# Minibinder design against a DUF167 domain-containing protein from Pirellulaceae

Target sequence: MIEVAVHAKPGASKNVVGGTHDGRLQVRVTAPADKGKANAAIRKVLGKALSIPPSSIELISGATSRQKRFAIDADAQTADRIQNELQRLMTSG

Starting binder sequence: SALPTAQAALVALVLRFVYLARATGGRVVRDPRFRERFLEIYREARRRFIREHRRAVASARSTEAIEDLVGFLSDTVTRVLEKYQ

Predicted complex (target, then binder):
């Protein structure tokens, strides 16, 4: 299981995954900050960036906060790929 | 098929959790034995539902609806856990 700390920016002009804010992966989504809409958009954008289904991305903290944590359930080979891509996304800013 | 039954079980489990959290004023959420057991059961039910969806030949529209439901349920569980801590 991989945990990823996210700094969410809802209401952005476009969907972007990349860079770091306060040690967290920055995720911008066009969806509003409204309950659930931002979280759903984050799962879709992050799933696309990591080439995994959004259903494999579970919110585990920060339901109403911009500082969120997600858990990703993956086998060993997929986990290695995801970790490498997360590292690249966090540095691509 | 098994997909509608797996969906109903998952939804019922989350609704029961919300009910118990409200009825006990958060006591069950603050009990680590209850919380850990609920999360274990909930995550297994979630995996079963996702597995049944993958086994069914589903359209793109059906896939998005399932992903939205699964996401909404995990958001709900996490919101309740955080509300009563």
């Amino acid at each position: 299981m991989i945990e990823v700390a996210v700094h969410a920016k809802p209401g952005a002009s476009k969907n972007v995954v990349g860079g770091t804010h306060d040690g967290r992966l920055q995720v911008r989504v066009t969806a509003p900050a409204d309950k659930g809409k931002a979280n759903a958009a984050i799962r879709k954008v992050l799933g696309k960036a990591l080439s995994i289904p959004p259903s494999s991305i579970e919110l585990i903290s920060g339901a109403t906060s911009r500082q969120k944590r997600f858990a990703i359930d993956a086998d060993a080979q997929t986990a290695d790929r995801i970790q490498n891509e997360l590292q690249r996304l966090m540095t691509s800013g | 098929s098994a997909l509608p039954t797996a969906q109903a079980a998952l939804v019922a489990l989350v609704l029961r959790f919300v009910y118990l959290a409200r009825a006990t004023g958060g006591r069950v959420v603050r009990d680590p034995r209850f919380r850990e057991r609920f999360l274990e059961i909930y995550r297994e039910a979630r995996r079963r539902f996702i597995r049944e969806h993958r086994r069914a030949v589903a359209s793109a529209r059906s896939t998005e609806a399932i992903e939205d439901l699964v996401g909404f349920l995990s958001d709900t569980v996490t919101r309740v856990l955080e509300k009563y801590q």

All structures and binding outcomes described here are computational predictions, not measurements.

## The face of binder helix 3 and nearby helix 2 residues

The first variant carries G71→W and S74→H in binder helix 3. G71 makes a backbone hydrogen bond to target R43, while S74 only grazes target R43, E58 and L59. Compared with the starting design, which is the incumbent (the best design so far), the pair is predicted to be severely damaging. No reliable binding pose emerges. Large rings probably crowd a place where the helix lies close to the target, though either mutation could be responsible.

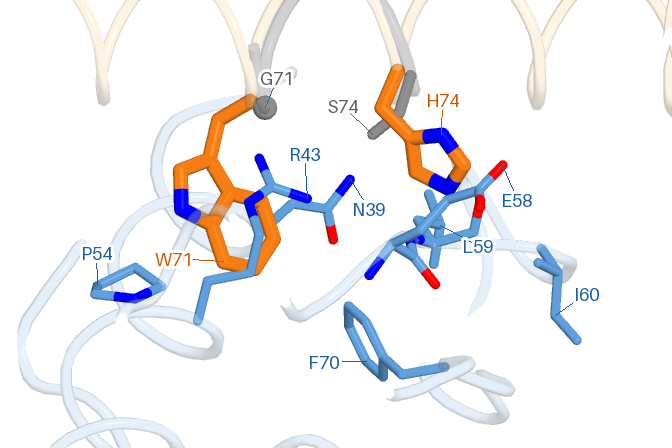
G71→W and S74→H laid onto the earlier design's pose near target R43, E58 and L59, with old side chains gray, new ones orange and target residues blue. Each close-up shows one of several predicted models, with close polar atoms joined by dashes; only those that persist from model to model count as bonds in the text.

R79→G removes a helix 3 side chain that just brushes target A63. The prediction is that this is highly damaging. The glycine still brushes A63, binder D75 stops packing on target L59, and binder E67 gains hydrogen bonds to target S55. These small shifts do not explain so large a loss.

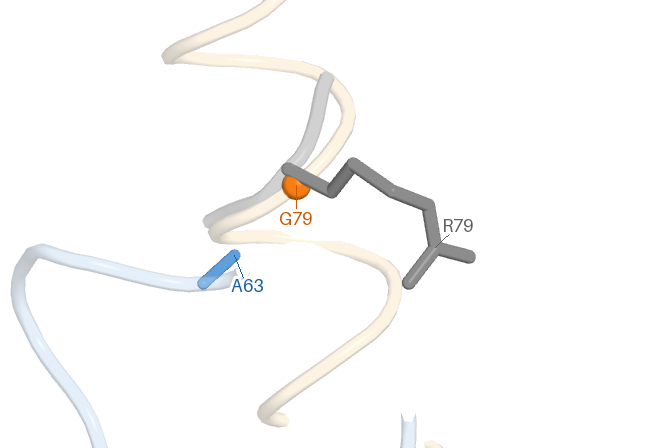
R79→G beside target A63.

R43→H in binder helix 2 comes with T78→V in helix 3. Binder R43 forms a salt bridge with target E58, and T78 hydrogen-bonds to the backbone of target L59 while packing on L59, I60 and S61. Together the mutations are predicted to be damaging. H43 keeps only a hydrogen bond to E58, and V78 gives up its hydrogen bond but extends its packing to target A63. Losing the charge pair is a plausible cost, although this variant cannot separate the two changes.

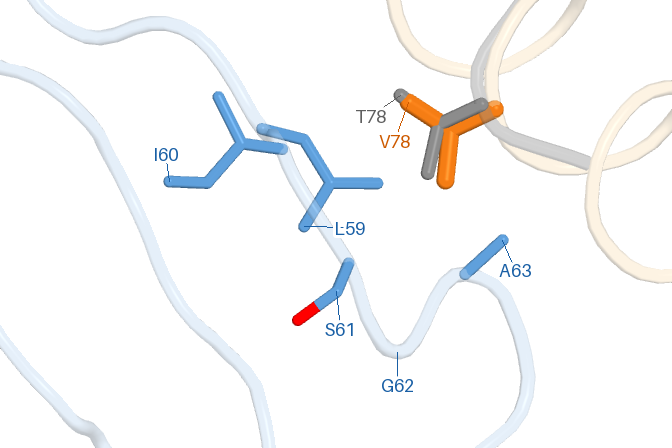
T78→V against target L59, I60, S61 and A63.

G71→L changes only the glycine whose backbone bonds to target R43. It is predicted to be severely damaging, and the binder has no dependable pose. Leucine has the same backbone groups and generally suits helices, so the likely problem is a lack of room for its side chain.

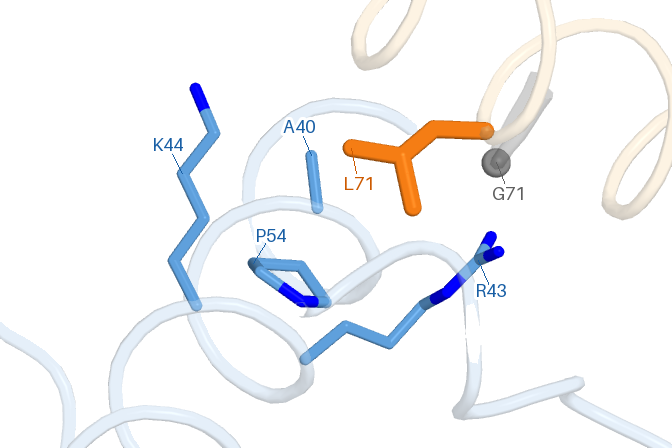
G71→L near target A40, R43, K44 and P54.

Another variant combines R46→G in helix 2 with V70→M in helix 3. R46 hydrogen-bonds to the backbone of target S55 and rests on E58, whereas V70 has only marginal contact with S55. The predicted effect is very damaging, with no convincing complex. Glycine removes the arginine's reach and may loosen the helix, while methionine may crowd S55. Their shares of the loss are unknown.

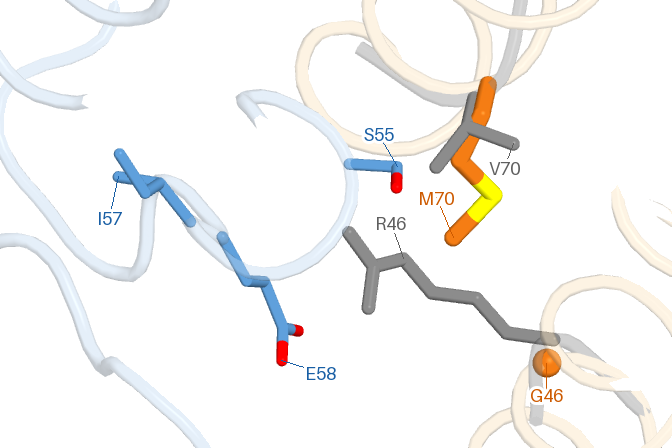
R46→G and V70→M laid onto the earlier design's pose near target S55, I57 and E58.

D75→V replaces a helix 3 aspartate that forms a salt bridge with target R43 and packs on target N39 and L59. This mutation is predicted to be strongly damaging. The model finds no trustworthy pose, which suggests that target R43 needs an acidic partner here and that nonpolar packing cannot stand in for it.

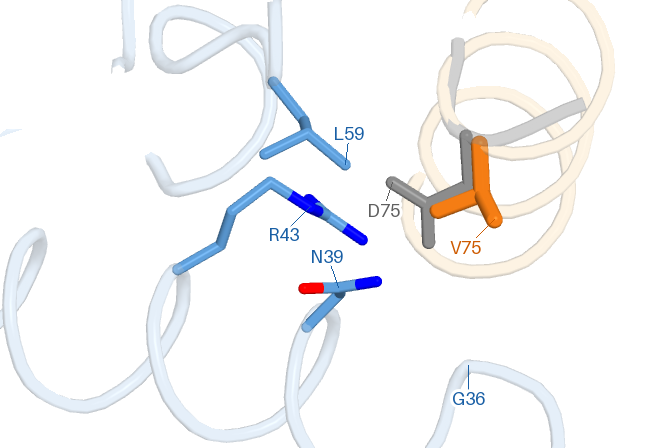
D75→V near target G36, N39, R43 and L59.

E67→L and G71→Y alter the helix 3 glutamate that lies on target P54 and S55, and the glycine bonded to target R43. The combination is predicted to be severely damaging. L67 packs on S55 alone, and Y71 on target R43, P54 and S55. The salt bridges from binder E64 and D68 to target K44 disappear, as does the packing of D75 on target L59. The tyrosine may wedge the helix away, so its new contacts need not mean a better fit.

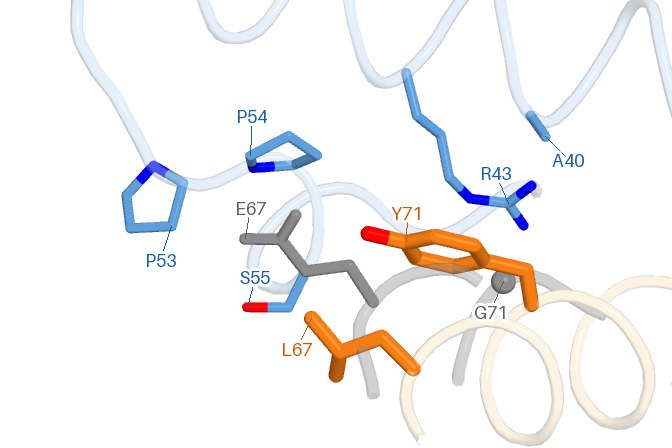
G71→Y and E67→L near target R43, P54 and S55.

## Binder helix 2 and the target surface from S55 to D73

I50→L changes a helix 2 residue that packs on target S55, and the accompanying D68→N neutralizes a helix 3 residue paired with target K44. The pair is predicted to be tolerated, ranking about level with the incumbent, which stays. L50 still packs on S55, while N68 hardly reaches K44. That salt bridge appears dispensable, perhaps because binder E64 also pairs with the lysine.

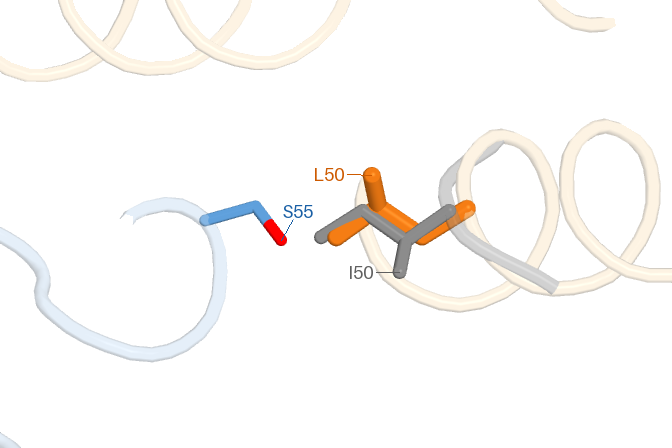
I50→L beside target S55.

L39→R and A45→Q replace helix 2 residues that have no persistent contact with the target. This variant is predicted to be advantageous and becomes the incumbent, carrying both mutations forward. R39 forms a salt bridge with target E58, hydrogen-bonds to the backbone of I60 and packs on that residue. Q45 stays clear of the target. Binder R43 now packs on target M1 and E58, and binder R47 pairs with target D73, although R46 loses its bond to the S55 backbone. R39 is the likelier contributor, since its long, positive side chain can reach both an acid and a strand backbone, but it is not tested alone.

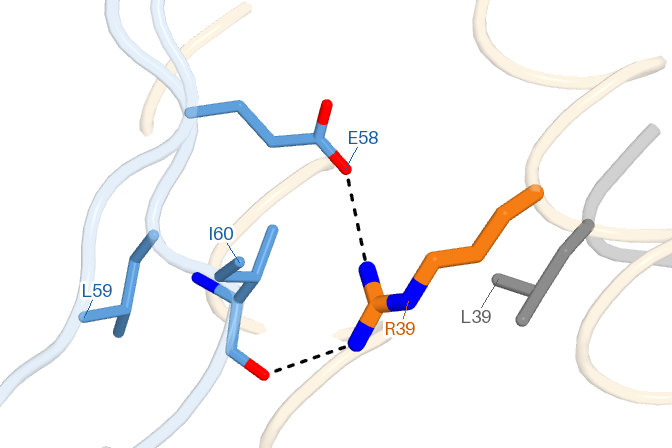
L39→R beside target E58, L59 and I60.

Next, binder R43→N is paired with I50→L. The arginine packs on target M1 and E58 and forms a salt bridge with E58, and the isoleucine lies on target S55. The result is predicted to be damaging. N43 scarcely reaches E58, L50 keeps the S55 contact, and binder R39 no longer packs on target I60. Because I50→L appeared in a tolerated variant, suspicion falls on the loss of length and charge at position 43.

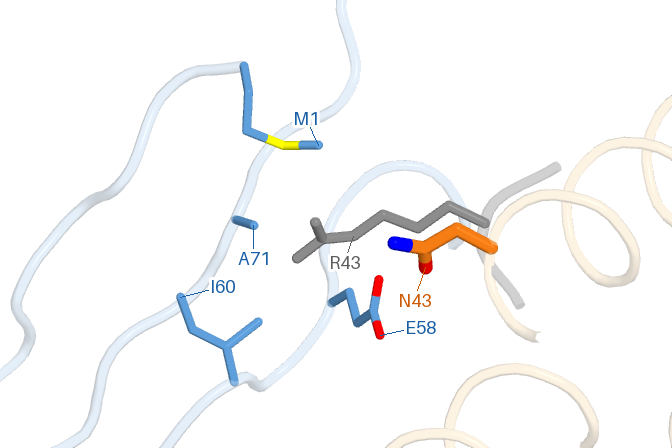
Binder R43→N near target M1, E58 and I60.

R39→W exchanges the arginine that engages target E58 and I60 for an aromatic ring. Here the prediction is damaging. W39 packs on E58 but makes neither the salt bridge nor the backbone hydrogen bond, so the site seems to reward polar reach more than bulk.

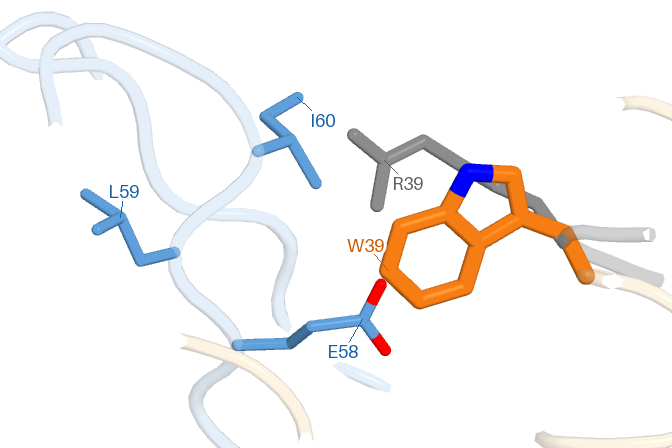
R39→W beside target E58, L59 and I60.

R47→L and I50→F come together in helix 2, where R47 packs and forms a salt bridge with target D73, and I50 meets target S55. They are predicted to be damaging. L47 and F50 pack on the same partners, but the charge pair with D73 is gone, and binder R39 and R43 both lose their salt bridges to target E58. Either mutation may shift the helix enough to disturb these neighbours.

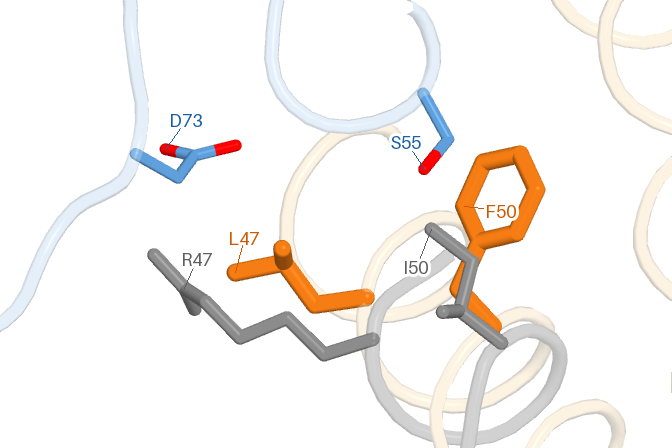
R47→L and I50→F near target D73 and S55.

## Binder helix 3, from target P54 to the loop at A63

E67→F puts a ring in place of the glutamate that packs on target P54. The mutation is predicted to be damaging. F67 covers both P54 and S55, while binder R46 trades its packing and salt bridge with target E58 for a bond to the S55 backbone. The added nonpolar contact apparently does not make up for losing a flexible, charged side chain.

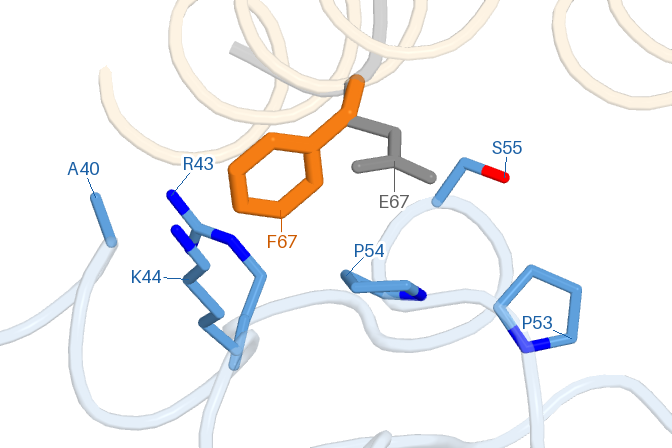
E67→F near target P53, P54 and S55.

E82→Q removes the charge from a residue that packs on target S61 and hydrogen-bonds to the backbone of G62 and A63. The change is predicted to be tolerated, with no clear gain, so it is not kept. Q82 retains the backbone bonds, though the S61 packing and some packing elsewhere fade. Hydrogen bonding to this loop probably matters more than charge.

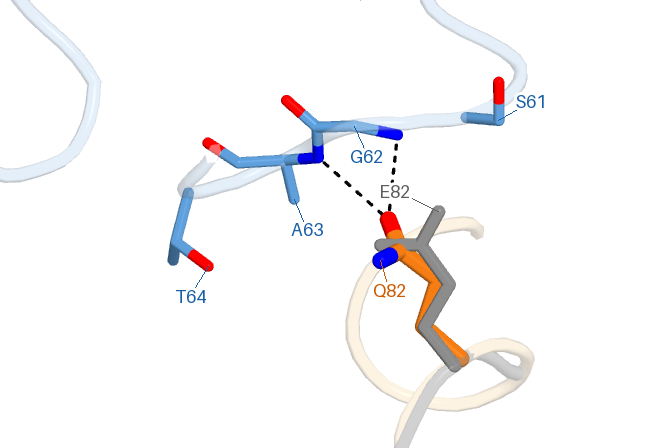
E82→Q beside target S61, G62, A63 and T64.

S74→R and D75→Y change adjacent residues: the serine lightly touches target E58 and L59, and the aspartate packs on target N39 and pairs with target R43. This variant is predicted to be severely damaging and yields no credible pose. It removes an acid and adds bulk and positive charge beside the target's arginine, any of which could disrupt binding.

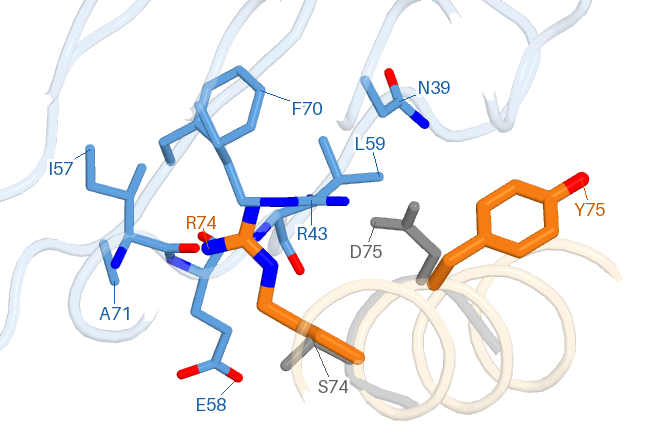
S74→R and D75→Y laid onto the earlier design's pose near target N39, R43, E58 and L59.

T78→V is now tried alone, replacing the threonine that bonds to the backbone of target L59 and packs on L59, I60 and S61. It is predicted to be advantageous and joins the incumbent. V78 loses the hydrogen bond but keeps the packing and adds target A63. Binder R39 and R46 lose their salt bridges to target E58, while R46 regains its bond to the S55 backbone. Valine has nearly threonine's shape, with a methyl in place of the hydroxyl, and probably suits this partly nonpolar patch better. The result also points to binder R43→H as the liability in the earlier pair, although the background differs.

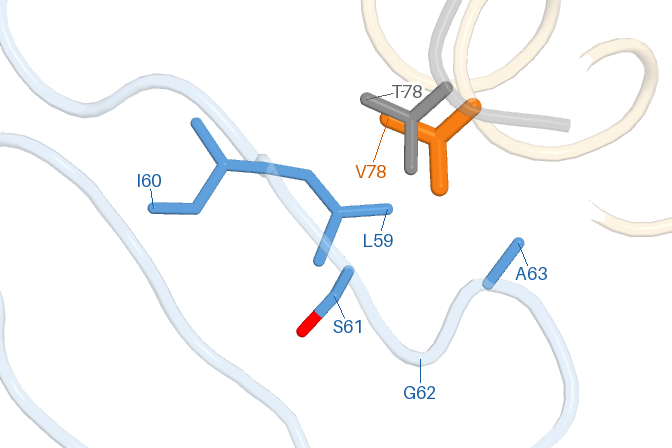
T78→V against target L59, I60, S61 and A63.

P4→Y changes a helix 1 residue with no lasting target contact, and S74→D changes the serine that skims target E58 and L59. The pair is predicted to be advantageous, and both mutations enter the incumbent. Y4 makes no steady contact either. D74 forms a salt bridge with target R43, hydrogen-bonds to the L59 backbone and packs on E58, despite their like charges. New hydrogen bonds link binder R46 to the target I57 backbone, R54 to target S56 and D75 to target N39, while both salt bridges to target K44 vanish. A short acid reaching the target's arginine and strand is the likely source of the gain, but an effect of Y4 on the fold cannot be excluded.

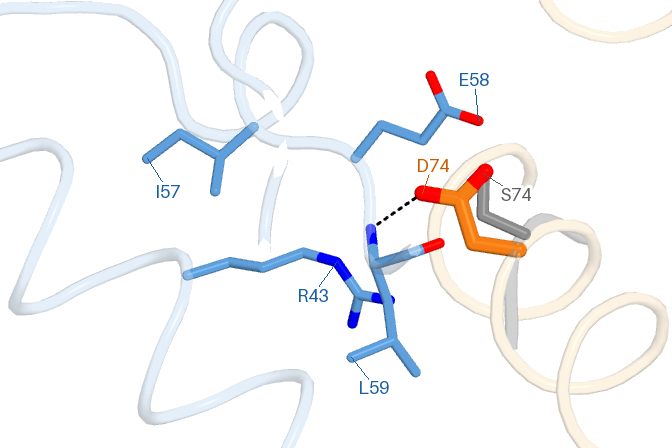
S74→D among target R43, I57, E58 and L59.

H53→F replaces a helix 2 residue with no regular target contact, and R79→A shortens the arginine that grazes target A63 and T64. The predicted outcome is highly damaging. F53 remains off the target and A79 still grazes A63. Binder R46 loses its bond to target I57, and E64 regains its salt bridge to target K44. The contacts do not account for the loss. Given the R79→G result, the arginine may support the binder's fold or overall electrostatics, though H53→F could also contribute.

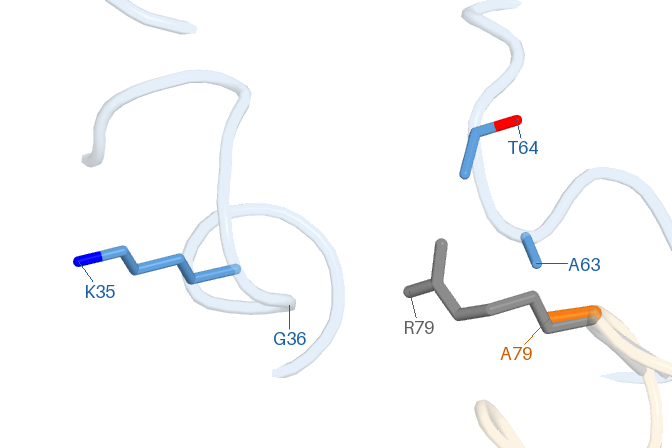
R79→A near target K35, G36, A63 and T64.

## The interface as a whole

The best design carries P4→Y, L39→R, A45→Q, S74→D and T78→V. It ranks far above the start in predicted binding, and its interface is modelled with confidence.

Final binder sequence: SALYTAQAALVALVLRFVYLARATGGRVVRDPRFRERFREIYREQRRRFIREHRRAVASARSTEAIEDLVGFLDDTVVRVLEKYQ

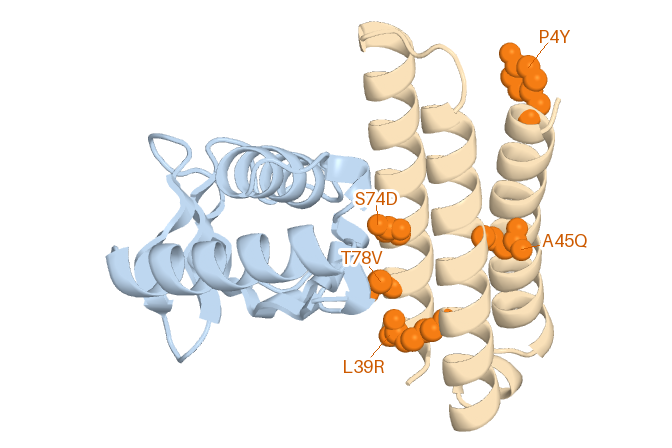
The final complex, with the target pale blue, the binder pale orange and side chains that differ from the start as orange spheres.

On binder helix 2, the predictions favor long, positive side chains. R39 bonds to the backbone of target I60, R43 pairs with target E58, R46 bonds to the backbone of target S55 and I57, and R47 pairs with target D73. An aliphatic residue at binder position 50 covers target S55.

On binder helix 3, they favor glycine at 71, where the helix approaches the target closely, and short acids at 74 and 75 facing target R43. Position 78 suits a small nonpolar residue against target L59 to A63, and position 82 suits glutamate or glutamine bonding to the backbone of target G62 and A63. Binder E67 and R79 are best retained, although the contacts do not explain why R79 matters. Salt bridges to target K44 appear optional.

The predictions argue against bulk at binder position 71, loss of the acid at 75, removal of the helix 2 arginines, and aromatic rings at 39 or 67.